# Designing a minibinder for a Rufibacter STAS/SEC14 domain-containing protein

Target sequence: MIIENSEVYYKSTGVTIRYHKGNEMGISIWKSPVSSHEVREAILLVNHSIELFGLTRWLSDVRNIKSFQSKDMQWVIENILPSMLSSTLRKFAVLMDIKQKDGPEVNHLFHQIPDVEHNVQIHTFYDLEEALTWLLEEPTQAQA

Starting binder: NSDSEEIEEKVFKALLAVLKEEFGMDEEEAEEEVEKFKEEFSDELADFIEIKVKSKNPRAPRVVLQFIVDMLRKYIRKKQ

Here is the predicted structure of the unmutated complex.
């Protein structure tokens, strides 16, 4: 329901970006193939949509992509991630295909973030409903 | 190269305008600060300009420019 009632912000052959204003949630749906230009452009637009709509929650659906190029993920870390971590964003869910055991490169890259403190909770899921349930919970306090 | 240079010039003019209008710099001051900014972020600017040049999405060029302008604002505010 949330995804079906969301609005399209950006769409290309390799990625669709949607948002649901009522839940302050952004949604990116990725599929192979995707070019470096497409990845970098889309992530800039993800960052912009968070600012524009005051989003606090993000669902990144990467079930239908095999991998992102390391150079593109490094570019995101260096150029975009600091802005995202200092924004209104508080919860980021990565929705992965359970059959891709070694596929969580996106999740690993978030663990390489700068020493700068941030309040974004990042979790990986293999089930859409579990990811959405978690995203809709309030952010937890930093107590464990 | 010719398209890239034209787009870079338009970005440069927008940055000058921001410094003059938002930060109260005169022309010489603004030009000096833009040159320092370009030197500090030369690799990043090249990447963003490439996205702007190659984009076929009508929204992306404007978003790229806004991102560059925001980078400049943060750069100037850190020096204050």
């Amino acid at each position: 329901m949330i995804i079906e009632n969301s609005e399209v912000y950006y769409k290309s052959t390799g990625v669709t970006i949607r948002y649901h204003k009522g839940n302050e949630m952004g949604i990116s749906i990725w599929k192979s193939p995707v070019s470096s230009h497409e990845v970098r452009e889309a992530i800039l637009l993800v960052n912009h949509s968070i600012e524009l709509f005051g989003l606090t929650r993000w669902l990144s659906d990467v079930r239908n992509i095999k991998s992102f190029q390391s150079k593109d993920m490094q570019w995101v870390i260096e150029n975009i991630l600091p802005s995202m971590l200092s924004s209104t964003l508080r919860k980021f869910a990565v929705l992965m295909d359970i059959k891709q055991k070694d596929g969580p490169e996106v999740n690993h890259l978030f663990h390489q973030i700068p020493d700068v403190e941030h309040n974004v909770q990042i979790h990986t899921f293999y089930d859409l409903e579990e990811a959405l349930t978690w995203l809709l919970e309030e952010p937890t306090q930093a107590q464990a | 190269n010719s398209d890239s240079e034209e787009i870079e010039e338009k970005v440069f003019k927008a940055l000058l305008a921001v410094l003059k209008e938002e930060f109260g710099m005169d022309e010489e001051e603004a030009e000096e600060e833009v040159e320092k900014f370009k030197e500090e972020f030369s690799d990043e600017l090249a990447d963003f300009i490439e996205i702007k040049v190659k984009s076929k999405n009508p929204r992306a060029p404007r978003v790229v420019l806004q991102f560059i302008v925001d980078m400049l604002r943060k750069y100037i505010r850190k020096k204050q």

All structures and binding outcomes here are computed predictions, not measurements.

## Trial 1: Asp47Tyr/Ile51Arg

What does Asp47Tyr/Ile51Arg do in the binder's second helix? The variant ranks worse than the starting design, which remains the incumbent, or best design so far. Asp47 hydrogen-bonds to target Trp75, and Ile51 rests against target Arg40, Glu41 and Trp75. The variant cannot be placed reliably, so crowding or repulsion from Arg40 is only conjecture.

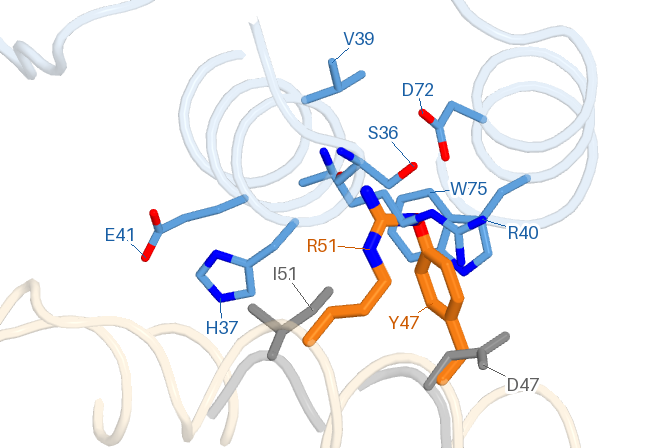
Asp47Tyr/Ile51Arg overlaid on the earlier pose, with old side chains gray, new ones orange and target residues, including Arg40 and Trp75, blue. The close-ups each come from a single predicted structure, whose polar contacts are dashed; the discussion ignores those that don't recur across predictions.

## Trial 2: Glu44Gln/Val63Ala

How does Glu44Gln/Val63Ala fare? The modelled interface improves, making this the incumbent. In the binder's third helix, Val63 meets target Leu45 and His48, whereas Ala63 meets Leu44 and His48. The smaller side chain may let the helix settle closer. Binder residue 44 only grazes target Asn79 either way, though losing its charge could also matter.

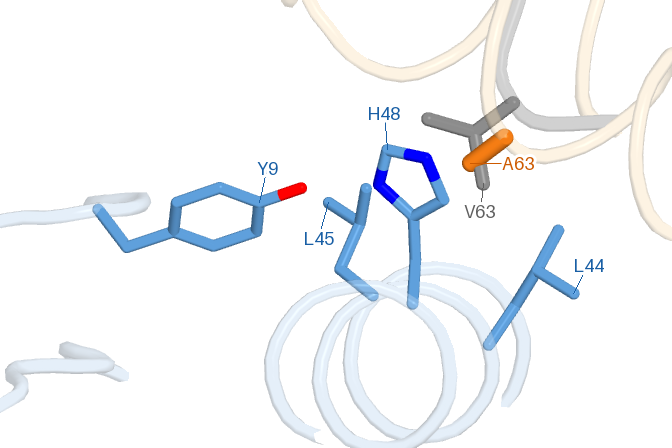
Val63Ala with target Leu44, Leu45 and His48.

## Trial 3: Asp47Tyr/Ala60Leu

What follows from Asp47Tyr/Ala60Leu? The pair is predicted to destabilize the complex and is dropped. Leu60 lies against target Glu41, Leu44 and Leu45, a patch Ala60 hardly reaches. Tyr47 stays beside target Trp75 but hydrogen-bonds to Arg40 instead, while binder Ile51 loses Arg40. Both tyrosine variants have done worse, which casts suspicion on that ring without isolating it.

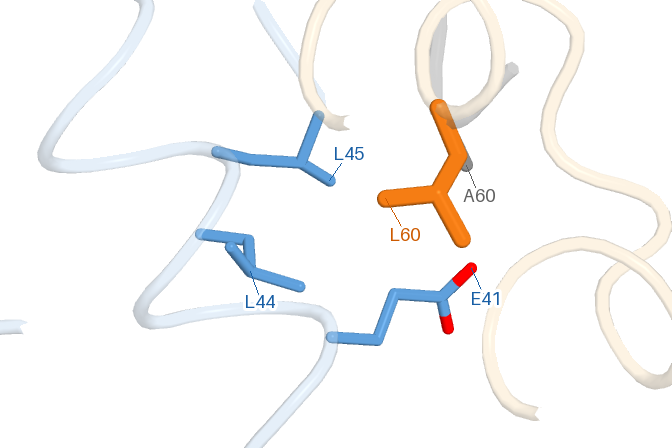
Ala60Leu with target Glu41, Leu44 and Leu45.

## Trial 4: Ala60Ile/Arg62Ala/Lys78Arg

Where does Ala60Ile/Arg62Ala/Lys78Arg rank? It outperforms the incumbent in silico and replaces it. Ile60 sits against target Glu41 and Leu45, plausibly burying more nonpolar surface than alanine, and binder Gln66 gains contact with target Glu51. Residue 62 still only skims target His48, and residue 78 has no lasting partner. Ile60 is the likeliest contributor, but is not tested alone.

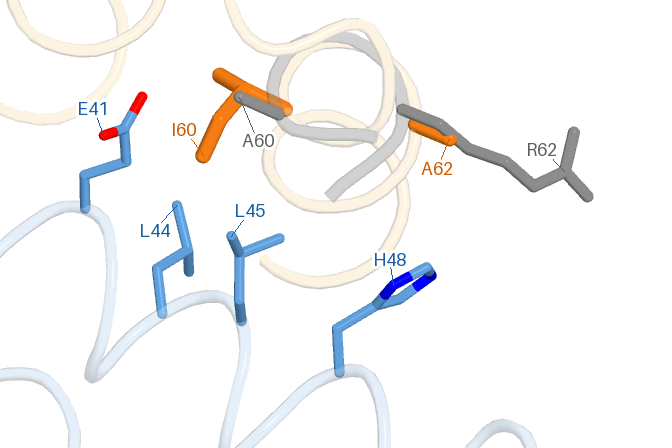
Ala60Ile/Arg62Ala with target Glu41, Leu44, Leu45 and His48.

## Trial 5: Asn57His/Arg59Pro

What is the effect of Asn57His/Arg59Pro, where the binder's loop enters its third helix? Predicted binding is much weaker, and the incumbent stays. His57 keeps Asn57's contact with target Tyr10. Pro59 still touches target Tyr9, but cannot donate the hydrogen bond that Arg59 makes to its backbone, a likely part of the cost.

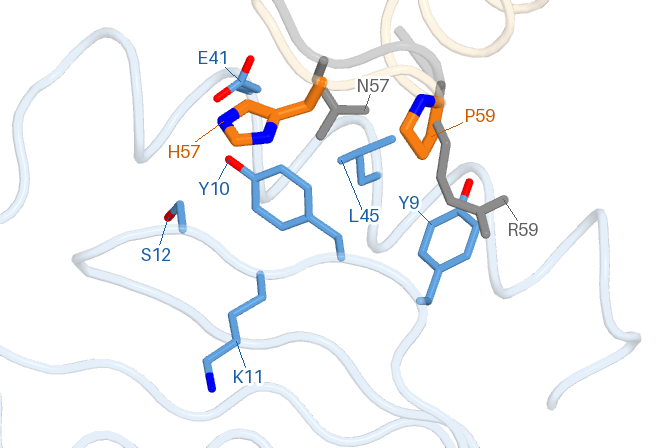
Asn57His/Arg59Pro with target Tyr9 and Tyr10.

## Trial 6: Asn57Val/Arg59Trp

How does Asn57Val/Arg59Trp compare? It ranks far worse and is discarded. No dependable binding arrangement emerges, so its contacts are unknown. Valine and tryptophan are more hydrophobic than the residues they replace, and a rigid indole may be unable to reach the backbone of target Tyr9 as a flexible arginine does.

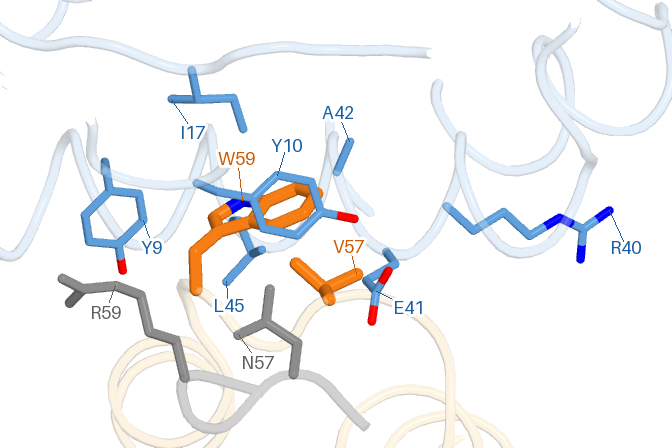
Asn57Val/Arg59Trp overlaid on the earlier pose, near target Tyr9 and Tyr10.

## Trial 7: Gln66Ser/Phe67Asn

What happens with Gln66Ser/Phe67Asn in the third helix? The change is predicted to stabilize the complex and is carried forward. Ser66 preserves Gln66's hydrogen bond to target Glu51 but leaves His48. Phe67 lies among target Leu44, Asn47, Ile80 and Ser83; Asn67 retains Leu44 and hydrogen-bonds to Asn47 and the backbone of Asn79. Binder Asp70 also gains a hydrogen bond to target Ser83 and escapes the like charge of Glu51. This partly polar site appears to suit an amide, although the two mutations cannot be separated.

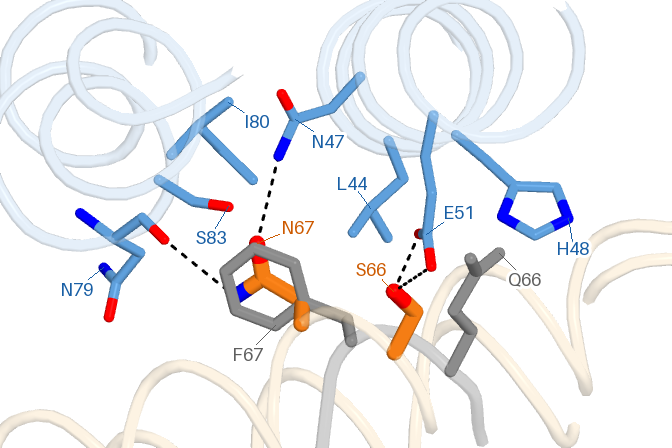
Gln66Ser/Phe67Asn with target Leu44, Asn47, Glu51 and Asn79.

## Trial 8: Lys54Thr/Ser55Met/Arg59Tyr

What comes of Lys54Thr/Ser55Met/Arg59Tyr, in and around the binder's loop? The modelled interface deteriorates sharply, with no trustworthy placement, so the incumbent holds. Lys54 only brushes target His37, but Ser55 hydrogen-bonds to target Glu41 and Arg59 to the Tyr9 backbone. Methionine cannot stand in for serine's hydroxyl, and replacing both polar anchors together may be too costly.

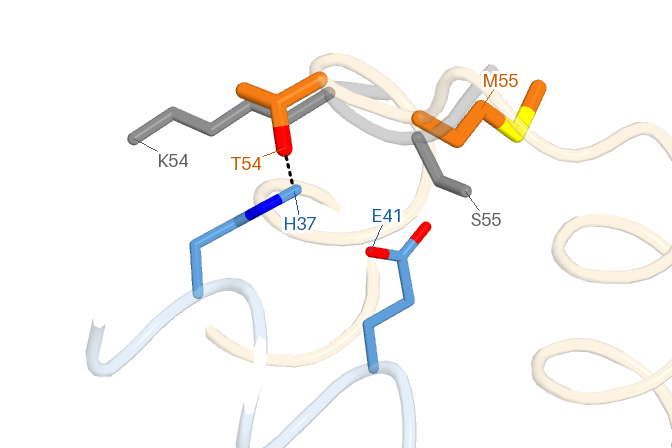
Lys54Thr and Ser55Met with target His37 and Glu41.

## Trial 9: Asp47Val/Val69Arg/Lys74Phe

How does the binder respond to Asp47Val/Val69Arg/Lys74Phe? Predicted binding is stronger, giving a new incumbent. Val47 rests on target Trp75, which Asp47 by now scarcely touches. Phe74 gives up Lys74's hydrogen bond to target Ser86 but covers Pro82, Ser83 and Ser86. Arg69 just reaches the oppositely charged target Glu51, while binder Phe48 and Ile51 regain target Ile80 and Arg40, respectively. Added nonpolar packing is a reasonable explanation, with the credit unassigned.

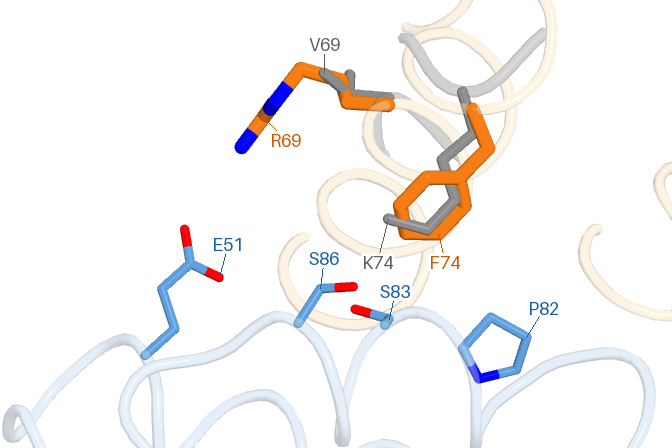
Val69Arg and Lys74Phe with target Glu51, Pro82, Ser83 and Ser86.

## Trial 10: Ala17Pro/Leu45Ile/Arg59Leu

What does Ala17Pro/Leu45Ile/Arg59Leu bring? It underperforms in silico and is not kept. Leu59 touches target Tyr9 and Tyr10 but lacks the backbone hydrogen bond. Binder Asn67 shifts its backbone bond from target Asn79 to Leu44, and Asp70 loses its bond to target Ser83. Binder positions 17 and 45 lie outside the interface, though proline could disturb the first helix.

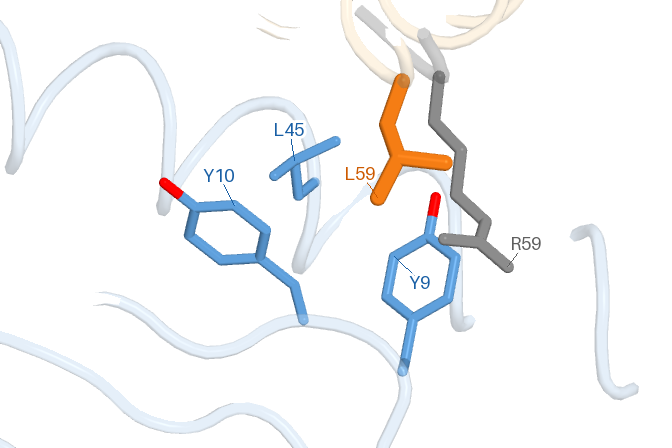
Arg59Leu with target Tyr9, Tyr10 and Leu45.

## Trial 11: Glu33Ser/Arg59Leu

And Glu33Ser/Arg59Leu? This variant ranks worse, leaving the incumbent in place. Leu59 again exchanges the hydrogen bond for contact with both target tyrosines, and binder Asn67 again loses its bond to target Asn79. Binder Asp70 also moves near the negative charge of target Glu51. Since residue 33 makes no stable target contact, Arg59Leu is the likelier cause.

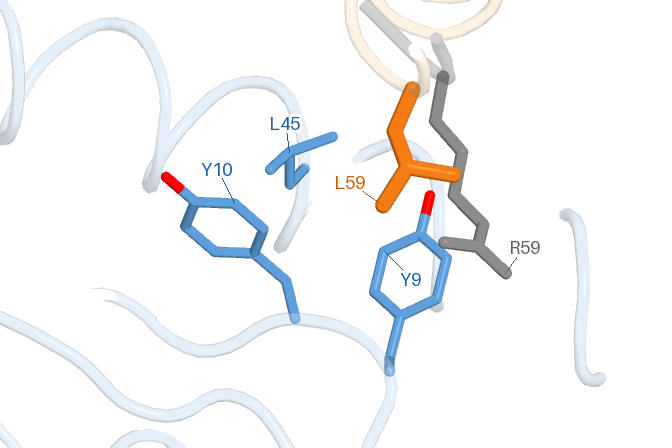
Arg59Leu with target Tyr9, Tyr10 and Leu45.

## Trial 12: Glu33Ser/Lys38Ala/Val53Leu

What about Glu33Ser/Lys38Ala/Val53Leu, all in the second helix? Predicted binding is essentially unchanged, and the incumbent is retained. None of these positions engages the target steadily, before or after. That Glu33Ser is tolerated here strengthens the case against Arg59Leu in the previous trial.

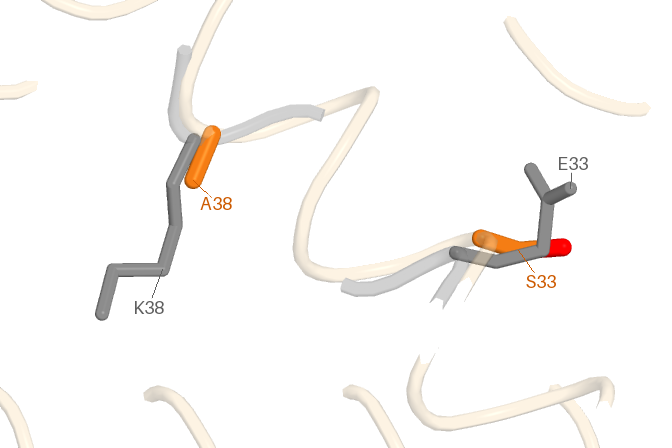
Glu33Ser and Lys38Ala, with no target residue near enough to draw.

## Trial 13: Ile60Ala/Ala63Leu

What results from Ile60Ala/Ala63Leu, which moves bulk one turn along the third helix? It is predicted to destabilize the complex greatly and is set aside. In the incumbent, Ile60 covers target Glu41, Leu44 and Leu45, while Ala63 fits against Leu44 and His48. The variant's position is uncertain, but it may leave a gap at 60 and crowd the target at 63.

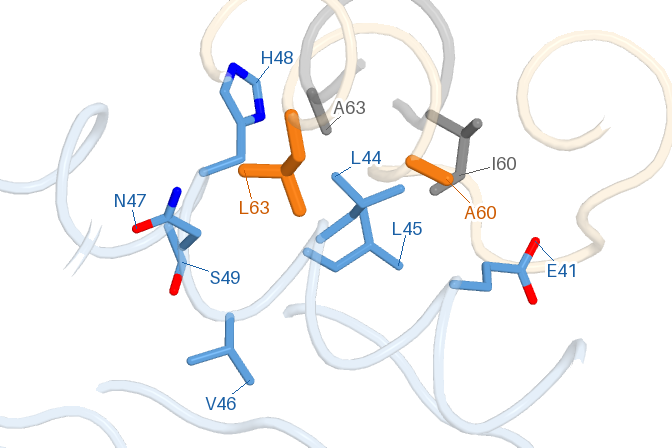
Ile60Ala/Ala63Leu overlaid on the earlier pose, near target Glu41, Leu44, Leu45 and His48.

## Trial 14: Val47Ile/Ala62Gly

How does Val47Ile/Ala62Gly perform? The modelled interface deteriorates, so neither mutation is adopted. Ile47 meets target Trp75 as valine does, and residue 62 stays marginal to target His48. Elsewhere, binder Phe48 loses target Ile80 and Ile60 loses target Leu44. Extra bulk at 47 or a helix loosened by glycine could be responsible, but the contacts do not say which.

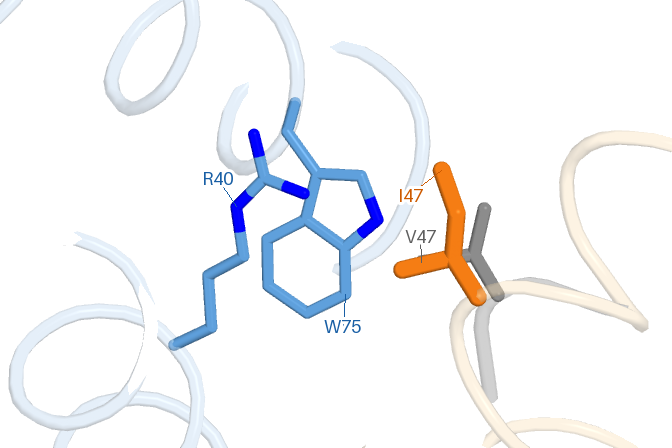
Val47Ile with target Arg40 and Trp75.

## Trial 15: Phe48Lys/Lys54Arg

What does Phe48Lys/Lys54Arg do in the second helix? Predicted binding is weaker, and the incumbent stands. Phe48 nestles among target Leu44, Trp75, Asn79 and Ile80. Lys48 keeps Trp75 and adds a hydrogen bond to Asn79, but abandons Leu44 and Ile80, probably a poor exchange in a largely hydrophobic pocket. Arg54 loses only a faint contact with target His37.

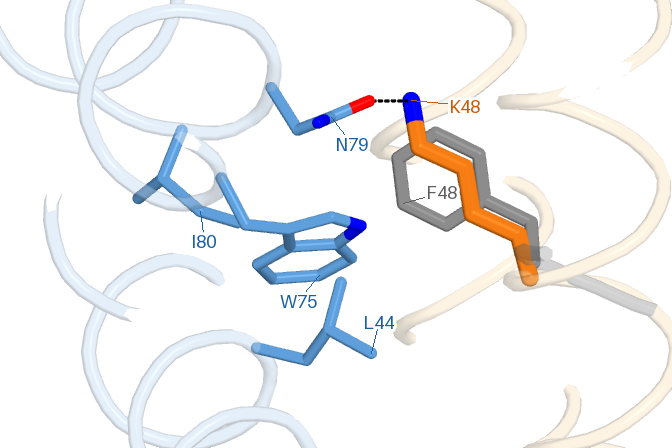
Phe48Lys with target Leu44, Trp75, Asn79 and Ile80.

## Trial 16: Arg59Phe/Ile60His

Where does Arg59Phe/Ile60His leave the design? It underperforms by a wide margin in silico and is dropped. The model finds no convincing way to seat it on the target. Phenylalanine cannot supply Arg59's hydrogen bond to target Tyr9, and polar histidine may fit target Leu44 and Leu45 less well than Ile60 does.

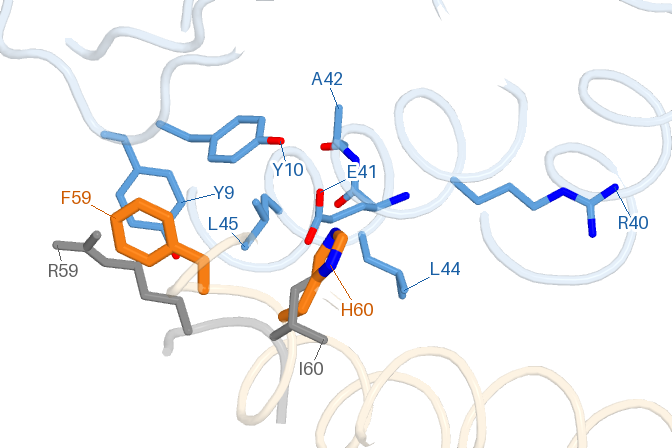
Arg59Phe/Ile60His overlaid on the earlier pose, near target Tyr9, Glu41, Leu44 and Leu45.

## What this target wants from a binder

The best design comes from trial 9 and carries Glu44Gln/Asp47Val/Ala60Ile/Arg62Ala/Val63Ala/Gln66Ser/Phe67Asn/Val69Arg/Lys74Phe/Lys78Arg. It ranks far better than the start, with a confidently predicted interface.

Final binder: NSDSEEIEEKVFKALLAVLKEEFGMDEEEAEEEVEKFKEEFSDQLAVFIEIKVKSKNPRIPAAVLSNIRDMLRFYIRRKQ

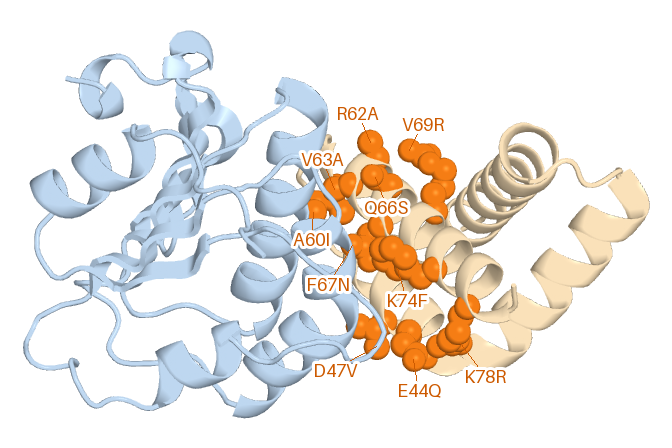
The final complex, with the target pale blue, the binder pale orange and side chains that differ from the start as orange spheres.

The predictions favor well-sized nonpolar side chains over the target's helical face. Binder Val47, Phe48 and Ile51 gather around target Trp75, with the latter two also reaching Leu44. Binder Ile60 and the small Ala63 share target Leu44, and Phe74 covers target Pro82, Ser83 and Ser86.

They also favor polar anchors: binder Arg59 bonding to the backbone of target Tyr9, Ser55 to Glu41, Ser66 to Glu51, Asn67 to Asn47 and the Asn79 backbone, and Asp70 to Ser83. Binder Asn57 rests on target Tyr10.

Above all, they argue against replacing Arg59, since every variant that does so ranks worse. They also discourage tyrosine at binder position 47, lysine at 48, and shifting bulk from 60 to 63. Because mutations always come in groups, each single-residue preference remains an inference.